The target is a DUF1937 domain-containing protein from a marine sediment metagenome.

Target sequence: MKPSIYLASPYSHPDAAVRQGRYEAVFAATRRLMAGGNLVFSPIVYSYQFALLDRPEAWDSGQEFGMGMQFSFRELMLLACRELWIYTLPGWQESMGVSAEKRIAFDTAIPLRYAKPTDAELALLEGPTP

Starting binder: MSRIERRRSPKGYAFSLQYEEDEETGQLYLSAFLFREPPDGGSSVKIIDELVPADSPRAREVLELAERLL

The two are predicted to dock like this:
């Protein structure tokens, strides 16, 4: 049985173009890892369209769930996965979300690994220039 | 080989140490994550979050700092 993987990655940024590039990179990485036979959950891939339609700050903070939900949806999904993998896009060390997920994995003894972006995935961060 | 060491201190520090090998190059990396949880339940403070070559001067500095804090 393959372990389920929570793929943490940096997302939040004041510039929407940076957020879009980060989404596109981790989406490509998720597809690549799943094509390799892994069972992958990316909170960014899952939540991106909700963020476009609703309020990304509320979604990132986990306040989208009502009173019964003291943990964010992302934290609940991490606890349901067997491993935490950090997707090391530039900015991953400064990400408050990634740091919080690493702290949860520390508290619950979930194994931690690192997933390196490919050159093609890094290229998605630059986006087209007019 | 990936081995994870986790330590907590009575001072409120928590430290995770792990070694990772880059599959393409064979370079061994030190992953170090240290944070402080205030005893009153306030926000955690991240102090160390490093992924550096295990034989680098920075890796030694990180381990020394962690020992002083724990």
């Amino acid at each position: 049985m393959k372990p389920s993987i929570y793929l943490a990655s940096p997302y939040s940024h004041p510039d929407a173009a940076v957020r879009q590039g980060r989404y596109e990179a981790v989406f490509a990485a998720t597809r690549r890892l799943m094509a390799g036979g892994n069972l992958v959950f990316s909170p960014i891939v899952y939540s991106y369209q909700f963020a476009l339609l609703d309020r990304p700050e509320a979604w990132d903070s986990g306040q989208e769930f009502g009173m019964g939900m003291q943990f964010s949806f992302r934290e609940l999904m991490l606890l349901a996965c067997r491993e935490l993998w950090i997707y090391t896009l530039p900015g991953w060390q400064e990400s408050m979300g990634v740091s919080a997920e690493k702290r949860i994995a520390f508290d619950t003894a979930i194994p931690l690994r690192y997933a390196k972006p490919t050159d093609a995935e890094l290229a998605l961060l630059e986006g087209p220039t007019p | 080989m990936s081995r994870i060491e986790r330590r907590r201190s009575p001072k409120g520090y928590a430290f995770s140490l792990q070694y990772e090998e880059d599959e393409e190059t064979g370079q061994l990396y030190l992953s170090a994550f240290l944070f402080r949880e205030p005893p009153d339940g306030g926000s955690s403070v991240k102090i160390i979050d490093e992924l550096v070559p295990a034989d680098s001067p920075r890796a030694r500095e990180v381990l020394e700092l962690a020992e002083r804090l724990l």

All structures and binding outcomes described here are computed predictions, not measurements.

## Step 1: Phe33 to Arg

Binder Phe33, which rests against target Lys102 and Arg103, becomes Arg. The variant scores far below the starting design, which remains the template. No reliable complex is predicted, plausibly because a positive charge now faces two positive side chains.

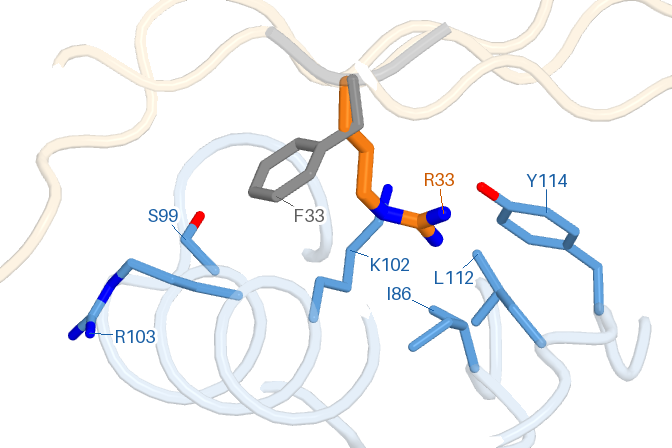
Phe33 to Arg, overlaid on the template pose near target Lys102 and Arg103, with the old side chain gray, the new orange and target residues blue. Dashes in these pictures mark polar contacts in a single prediction; some don't hold up in repeat predictions, and the text doesn't count them.

## Step 2: Asp22 to Lys, Asp49 to Phe

Binder Asp22 grazes target Lys116, while Asp49 forms a salt bridge with target Lys102 and hydrogen-bonds through its backbone to Gln93. Mutating both is predicted to be very harmful. The binding mode becomes uncertain, and the lost salt bridge is one possible cause.

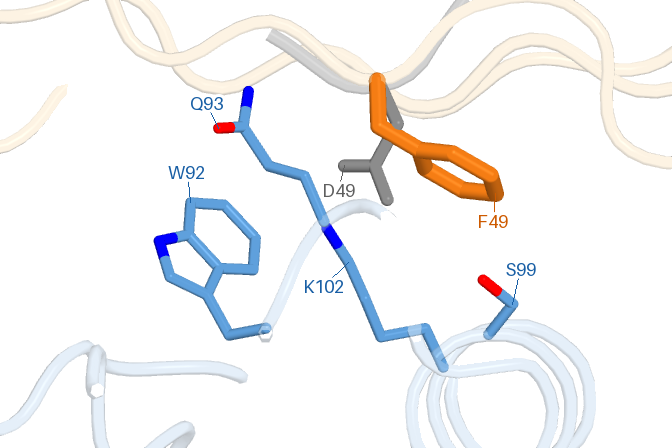
Asp49 to Phe, overlaid on the template pose beside target Trp92, Gln93 and Lys102.

## Step 3: Phe15 to Tyr, Ser16 to Pro

On the binder's second strand, Ser16 lies against target Phe106, which Phe15 only brushes. This pair scores far below the template and cannot be placed reliably. Proline lacks a backbone amide hydrogen and may disrupt the strand.

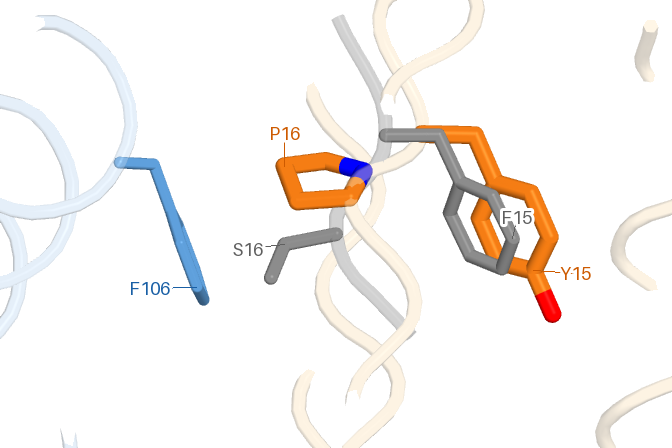
Phe15 to Tyr and Ser16 to Pro, with target Phe106.

## Step 4: Glu20 to Gln, Phe35 to Trp

Binder Glu20 contacts target Tyr114, and Phe35, on the third strand, covers target Arg103 and Phe106. The variant scores above the template and replaces it. Gln20 keeps the Tyr114 contact, hydrogen-bonds to that residue's backbone and reaches target Arg113, while Trp35 retains both partners. The new bond, the larger ring or both could be responsible.

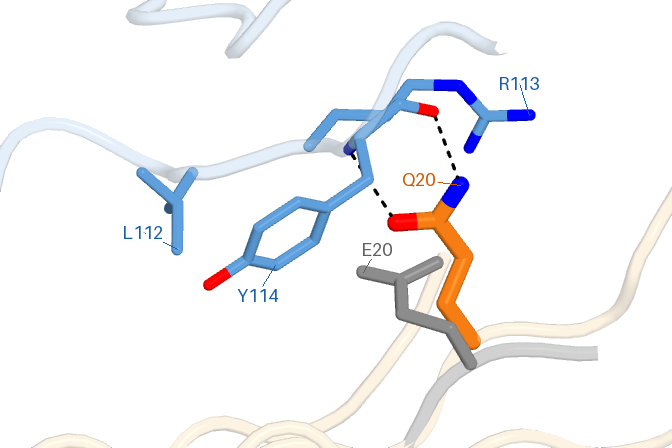
Glu20 to Gln, with target Arg113 and Tyr114.

## Step 5: Ser16 to Glu

Binder Ser16, set against target Phe106, now changes alone. The mutation is predicted to be helpful and is carried forward. Glu16 still meets Phe106. Binder Arg6 gains a hydrogen bond to the backbone of target Ala105, and binder Asp49 reaches target Trp92, while contacts with target Ser99, Ala109 and Arg113 are lost. The interface may settle differently, but the contact at position 16 does not explain the gain.

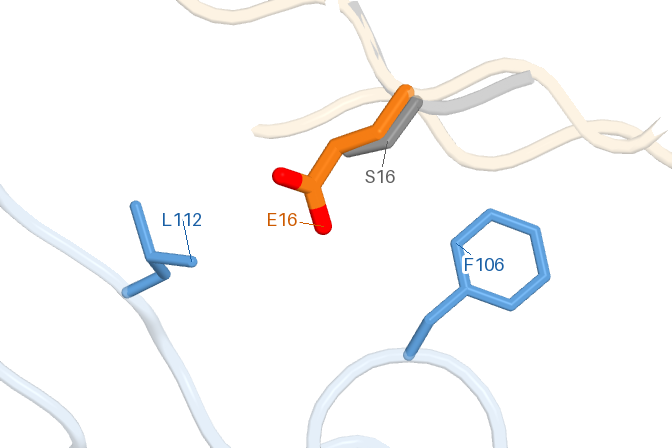
Ser16 to Glu, with target Phe106 and Leu112.

## Step 6: Arg6 to Val, Gln20 to Ala

Binder Arg6 lies along target Phe106 and hydrogen-bonds to the backbone at Ala105 and Ile110; binder Gln20 bonds to the backbone of target Tyr114. Shortening both scores far below the template. No dependable pose emerges, probably because neither new side chain can form hydrogen bonds.

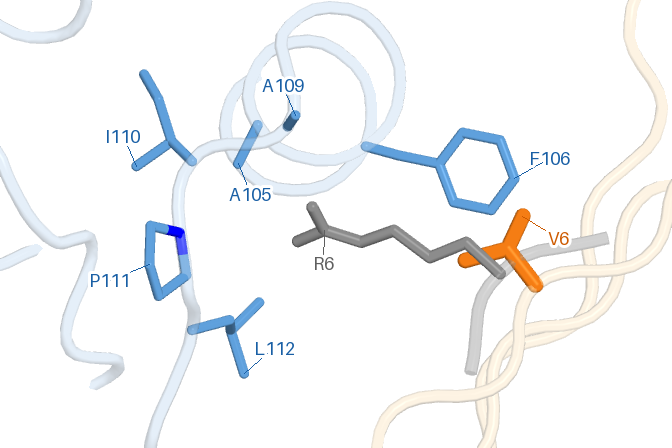
Arg6 to Val, overlaid on the template pose near target Ala105, Phe106 and Ile110.

## Step 7: Arg6 to Val, Trp35 to Phe

Val again replaces the binder's backbone-bonding Arg6, while Trp35, over target Arg103 and Phe106, reverts to Phe. The predicted effect is severely harmful, with no trustworthy placement. Since the starting design accommodates Phe35, losing Arg6 is the likelier cause.

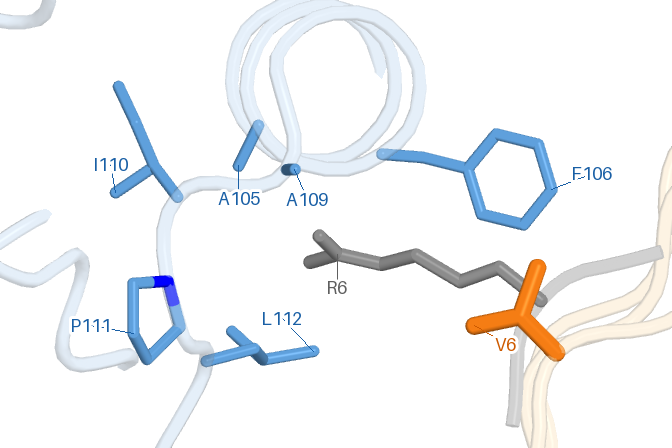
Arg6 to Val, with target Ala105, Phe106 and Ile110.

## Step 8: Ile4 to Leu, Asp49 to Leu

Binder Ile4 skims target Leu112, and Asp49 engages target Trp92, Gln93 and Lys102. The double mutant falls far below the template, and its contacts are unresolved. Leu resembles Asp in shape but cannot pair with Lys102, suggesting that charge matters here.

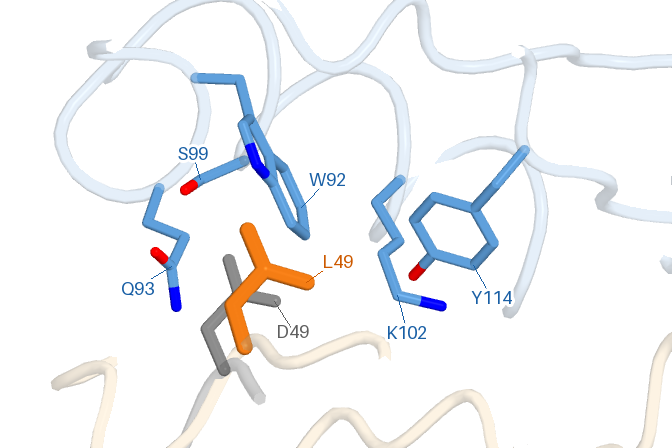
Asp49 to Leu, with target Trp92, Gln93 and Lys102.

## Step 9: Arg6 to Val, Gln20 to Met

Binder Arg6 and Gln20 both hydrogen-bond to the target backbone. Their replacement is predicted to be very harmful, leaving no well-defined complex. Met offers roughly the reach of Gln without its amide, so length at position 20 apparently cannot offset the missing bonds.

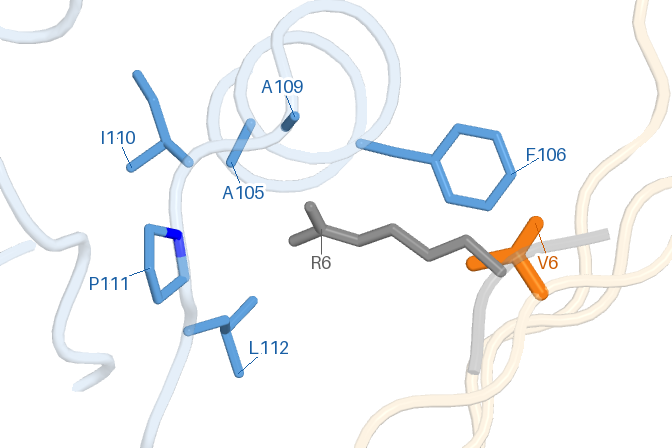
Arg6 to Val, overlaid on the template pose beside target Ala105, Phe106 and Ile110.

## Step 10: Gln20 to Trp

Only binder Gln20, which touches target Tyr114 and bonds to its backbone, is mutated. The result scores below the template. Trp20 still meets Tyr114, but the hydrogen bond disappears, as does binder Asp49's contact with target Trp92. Bulk appears to be a poor substitute for the amide.

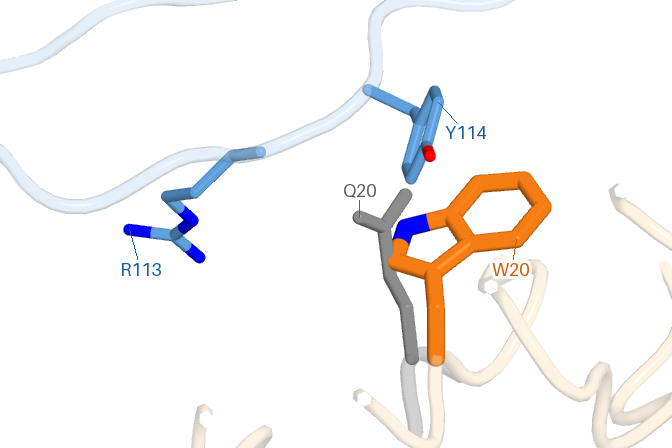
Gln20 to Trp, with target Arg113 and Tyr114.

## Step 11: Arg8 to Lys, Phe33 to Tyr

Binder Arg8 leans on target Phe106 and forms a salt bridge with Asp107; binder Phe33 sits against target Lys102 and Arg103. Although conservative, the mutations score far below the template and yield no credible pose. Lys lacks arginine's flat guanidinium group, and the Tyr hydroxyl may fit poorly, but these effects cannot be separated.

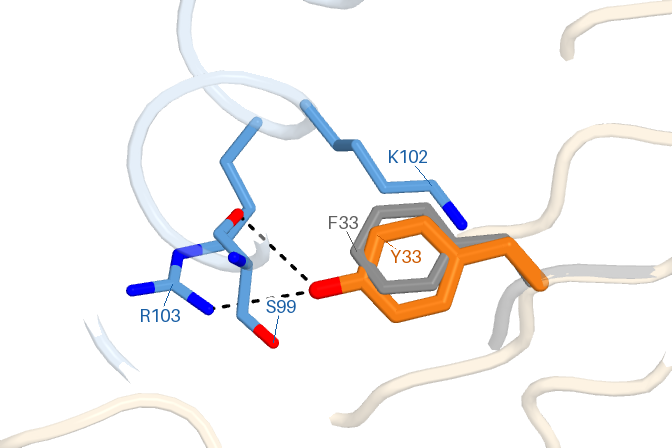
Phe33 to Tyr, with target Ser99, Lys102 and Arg103.

## Step 12: Phe33 to Gln

A neutral amide replaces the binder ring facing target Lys102 and Arg103. This single mutation is predicted to be highly harmful, and the binder's position becomes uncertain. Together with step 1, it suggests that the hydrocarbon stems of these target residues favor a nonpolar surface.

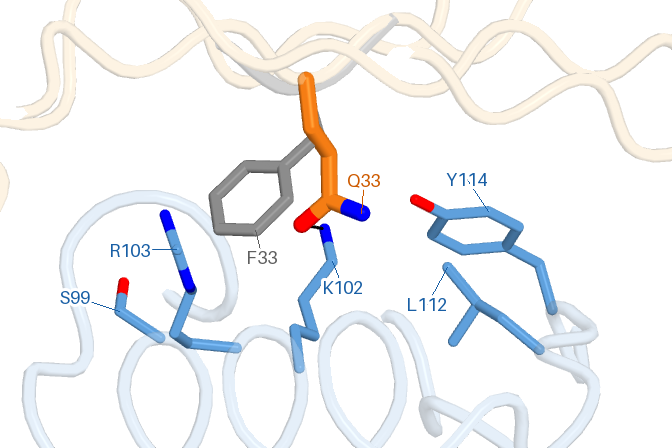
Phe33 to Gln, with target Ser99, Lys102 and Arg103.

## Step 13: Ser31 to Gly, Glu37 to Arg

Binder Ser31 touches and hydrogen-bonds to target Tyr114. Glu37, in a binder loop, grazes target Arg103 and in the starting design lies near the like-charged target Asp107. The pair scores above the template, and both mutations are kept. Arg37 forms a salt bridge with Asp107, Gly31 scarcely reaches Tyr114, and binder Gln18 settles against target Leu112. Better charge matching probably contributes, although neither mutation is tested alone.

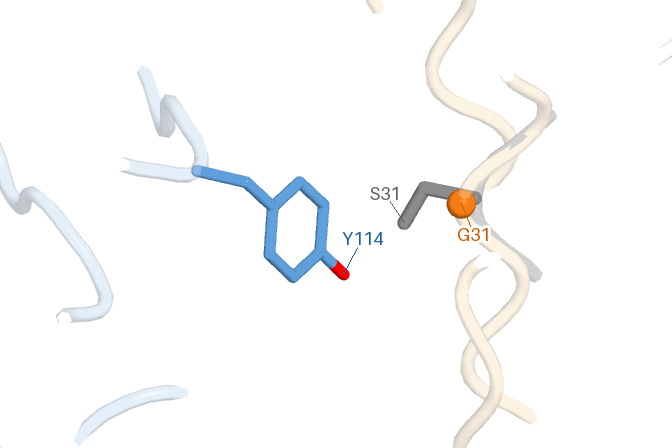
Ser31 to Gly, with target Tyr114.

## Step 14: Leu17 to Met, Gln18 to Val

Binder Leu17 has no persistent target contact, whereas Gln18 touches target Leu112 and bonds to its backbone. The combination is predicted to be helpful and becomes the template. Met17 likewise has no stable partner, Val18 meets target Tyr114, and binder Ile4 gains contact with target Pro111. Valine's strand preference and nonpolar packing may outweigh the lost bond, though Met17 could contribute indirectly.

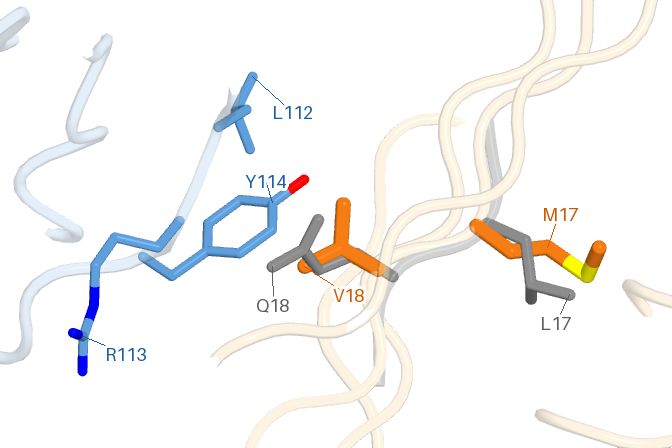
Leu17 to Met and Gln18 to Val, with target Leu112, Arg113 and Tyr114.

## Step 15: Arg6 to Glu, Trp35 to Gln

Binder Arg6 and Trp35 both contact target Phe106; the former also bonds to the target backbone, and the latter covers target Arg103. The variant scores far below the template. Glu6 keeps Phe106 but loses the hydrogen bonds, Gln35 retains only Arg103, and binder Ser44 parts from Arg103. These losses seem to outweigh new contacts from binder Glu16 and Val18 to target Leu112.

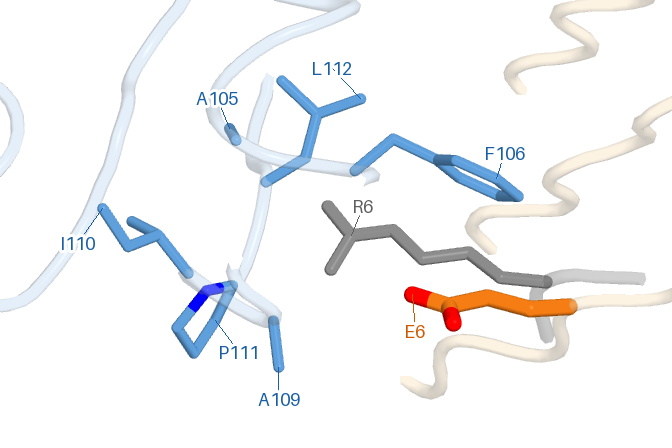
Arg6 to Glu, with target Ala105, Phe106 and Ile110.

## Step 16: Gly31 to Leu, Asp49 to Trp

Binder Gly31 makes marginal contact with target Tyr114, while Asp49 meets target Trp92 and Gln93 and pairs with Lys102. Enlarging both is predicted to be very harmful. Leu31 reaches target Trp92, Leu112 and Tyr114. Trp49 keeps the backbone bond and lies against target Gln93, Ser99 and Lys102, whose salt bridge passes to binder Glu16. However, binder Val18 loses Tyr114 and Arg6 loses its bond to target Ala105, suggesting that the added bulk displaces useful contacts.

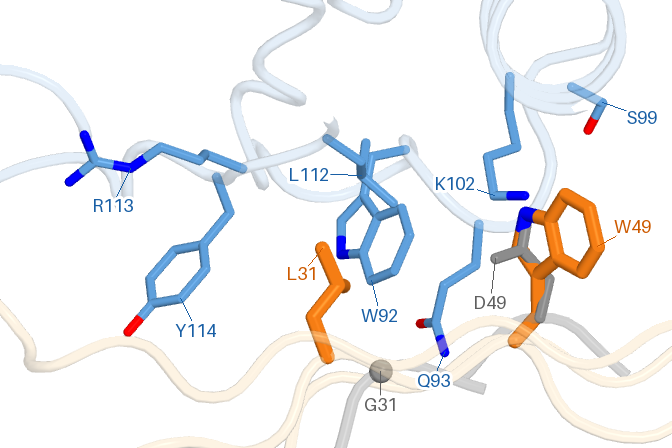
Gly31 to Leu and Asp49 to Trp, with target Trp92, Lys102 and Tyr114.

## Step 17: Ser2 to Lys, Asp49 to Ser

Binder Ser2 lightly touches target Leu112 and Arg113, and Asp49 supplies the salt bridge to target Lys102. The mutant scores far below the template, with no reliable pose. Ser adds no bulk at position 49, so lost charge is again a suspect, though Lys2 might also repel Arg113.

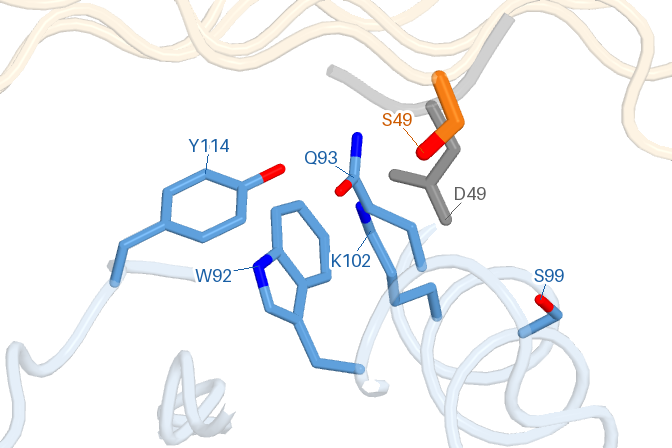
Asp49 to Ser, overlaid on the template pose near target Trp92, Gln93 and Lys102.

## Step 18: Phe33 to Gln, Trp35 to Tyr

Binder Phe33 and Trp35 together cover Lys102, Arg103 and Phe106 on a target helix. Changing both is predicted to be strongly harmful. Gln33 retains only Lys102 and Tyr35 only Arg103, while binder Lys46 no longer packs against target Ser99. Reduced coverage of the helix is the likely reason.

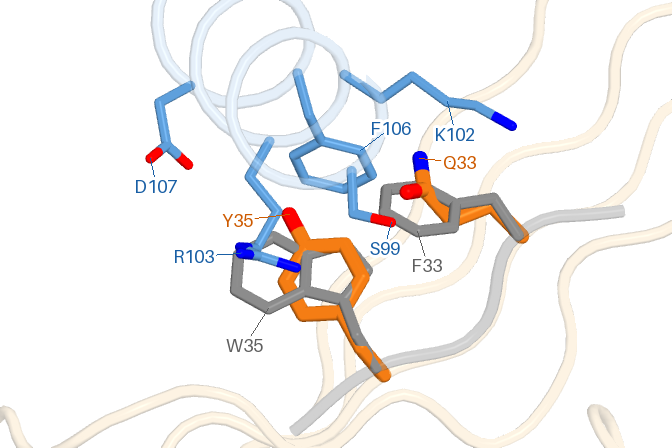
Phe33 to Gln and Trp35 to Tyr, with target Lys102, Arg103 and Phe106.

## What the predictions favor

The best design is the template from step 14, which scores far above the start and has a confidently predicted interface. It carries Ser16 to Glu, Leu17 to Met, Gln18 to Val, Glu20 to Gln, Ser31 to Gly, Phe35 to Trp and Glu37 to Arg.

Final binder: MSRIERRRSPKGYAFEMVYQEDEETGQLYLGAFLWRRPPDGGSSVKIIDELVPADSPRAREVLELAERLL

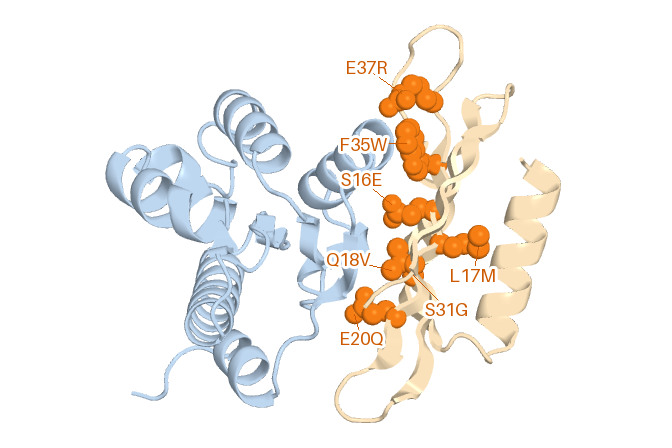
The final complex, with the target pale blue, the binder pale orange and side chains that differ from the start as orange spheres.

The predictions favor broad rings at binder Phe33 and Trp35 over target Lys102, Arg103 and Phe106, and nonpolar Val18 and Leu51 against target Tyr114. They also favor side chains that hydrogen-bond to the target backbone, namely binder Arg6 and Gln20. Complementary charges surround these contacts: binder Arg8 and Arg37 pair with target Asp107, and binder Asp49, Asp22 and Glu23 with target Lys102, Lys116 and Arg113, respectively.

In the binder, the predictions disfavor polar replacements for Phe33, Trp at position 20, proline in the second strand, added bulk at positions 31 and 49 together, and removal of Arg6 or Asp49. Only the first two of these rest on single mutations; the others are inferred from pairs.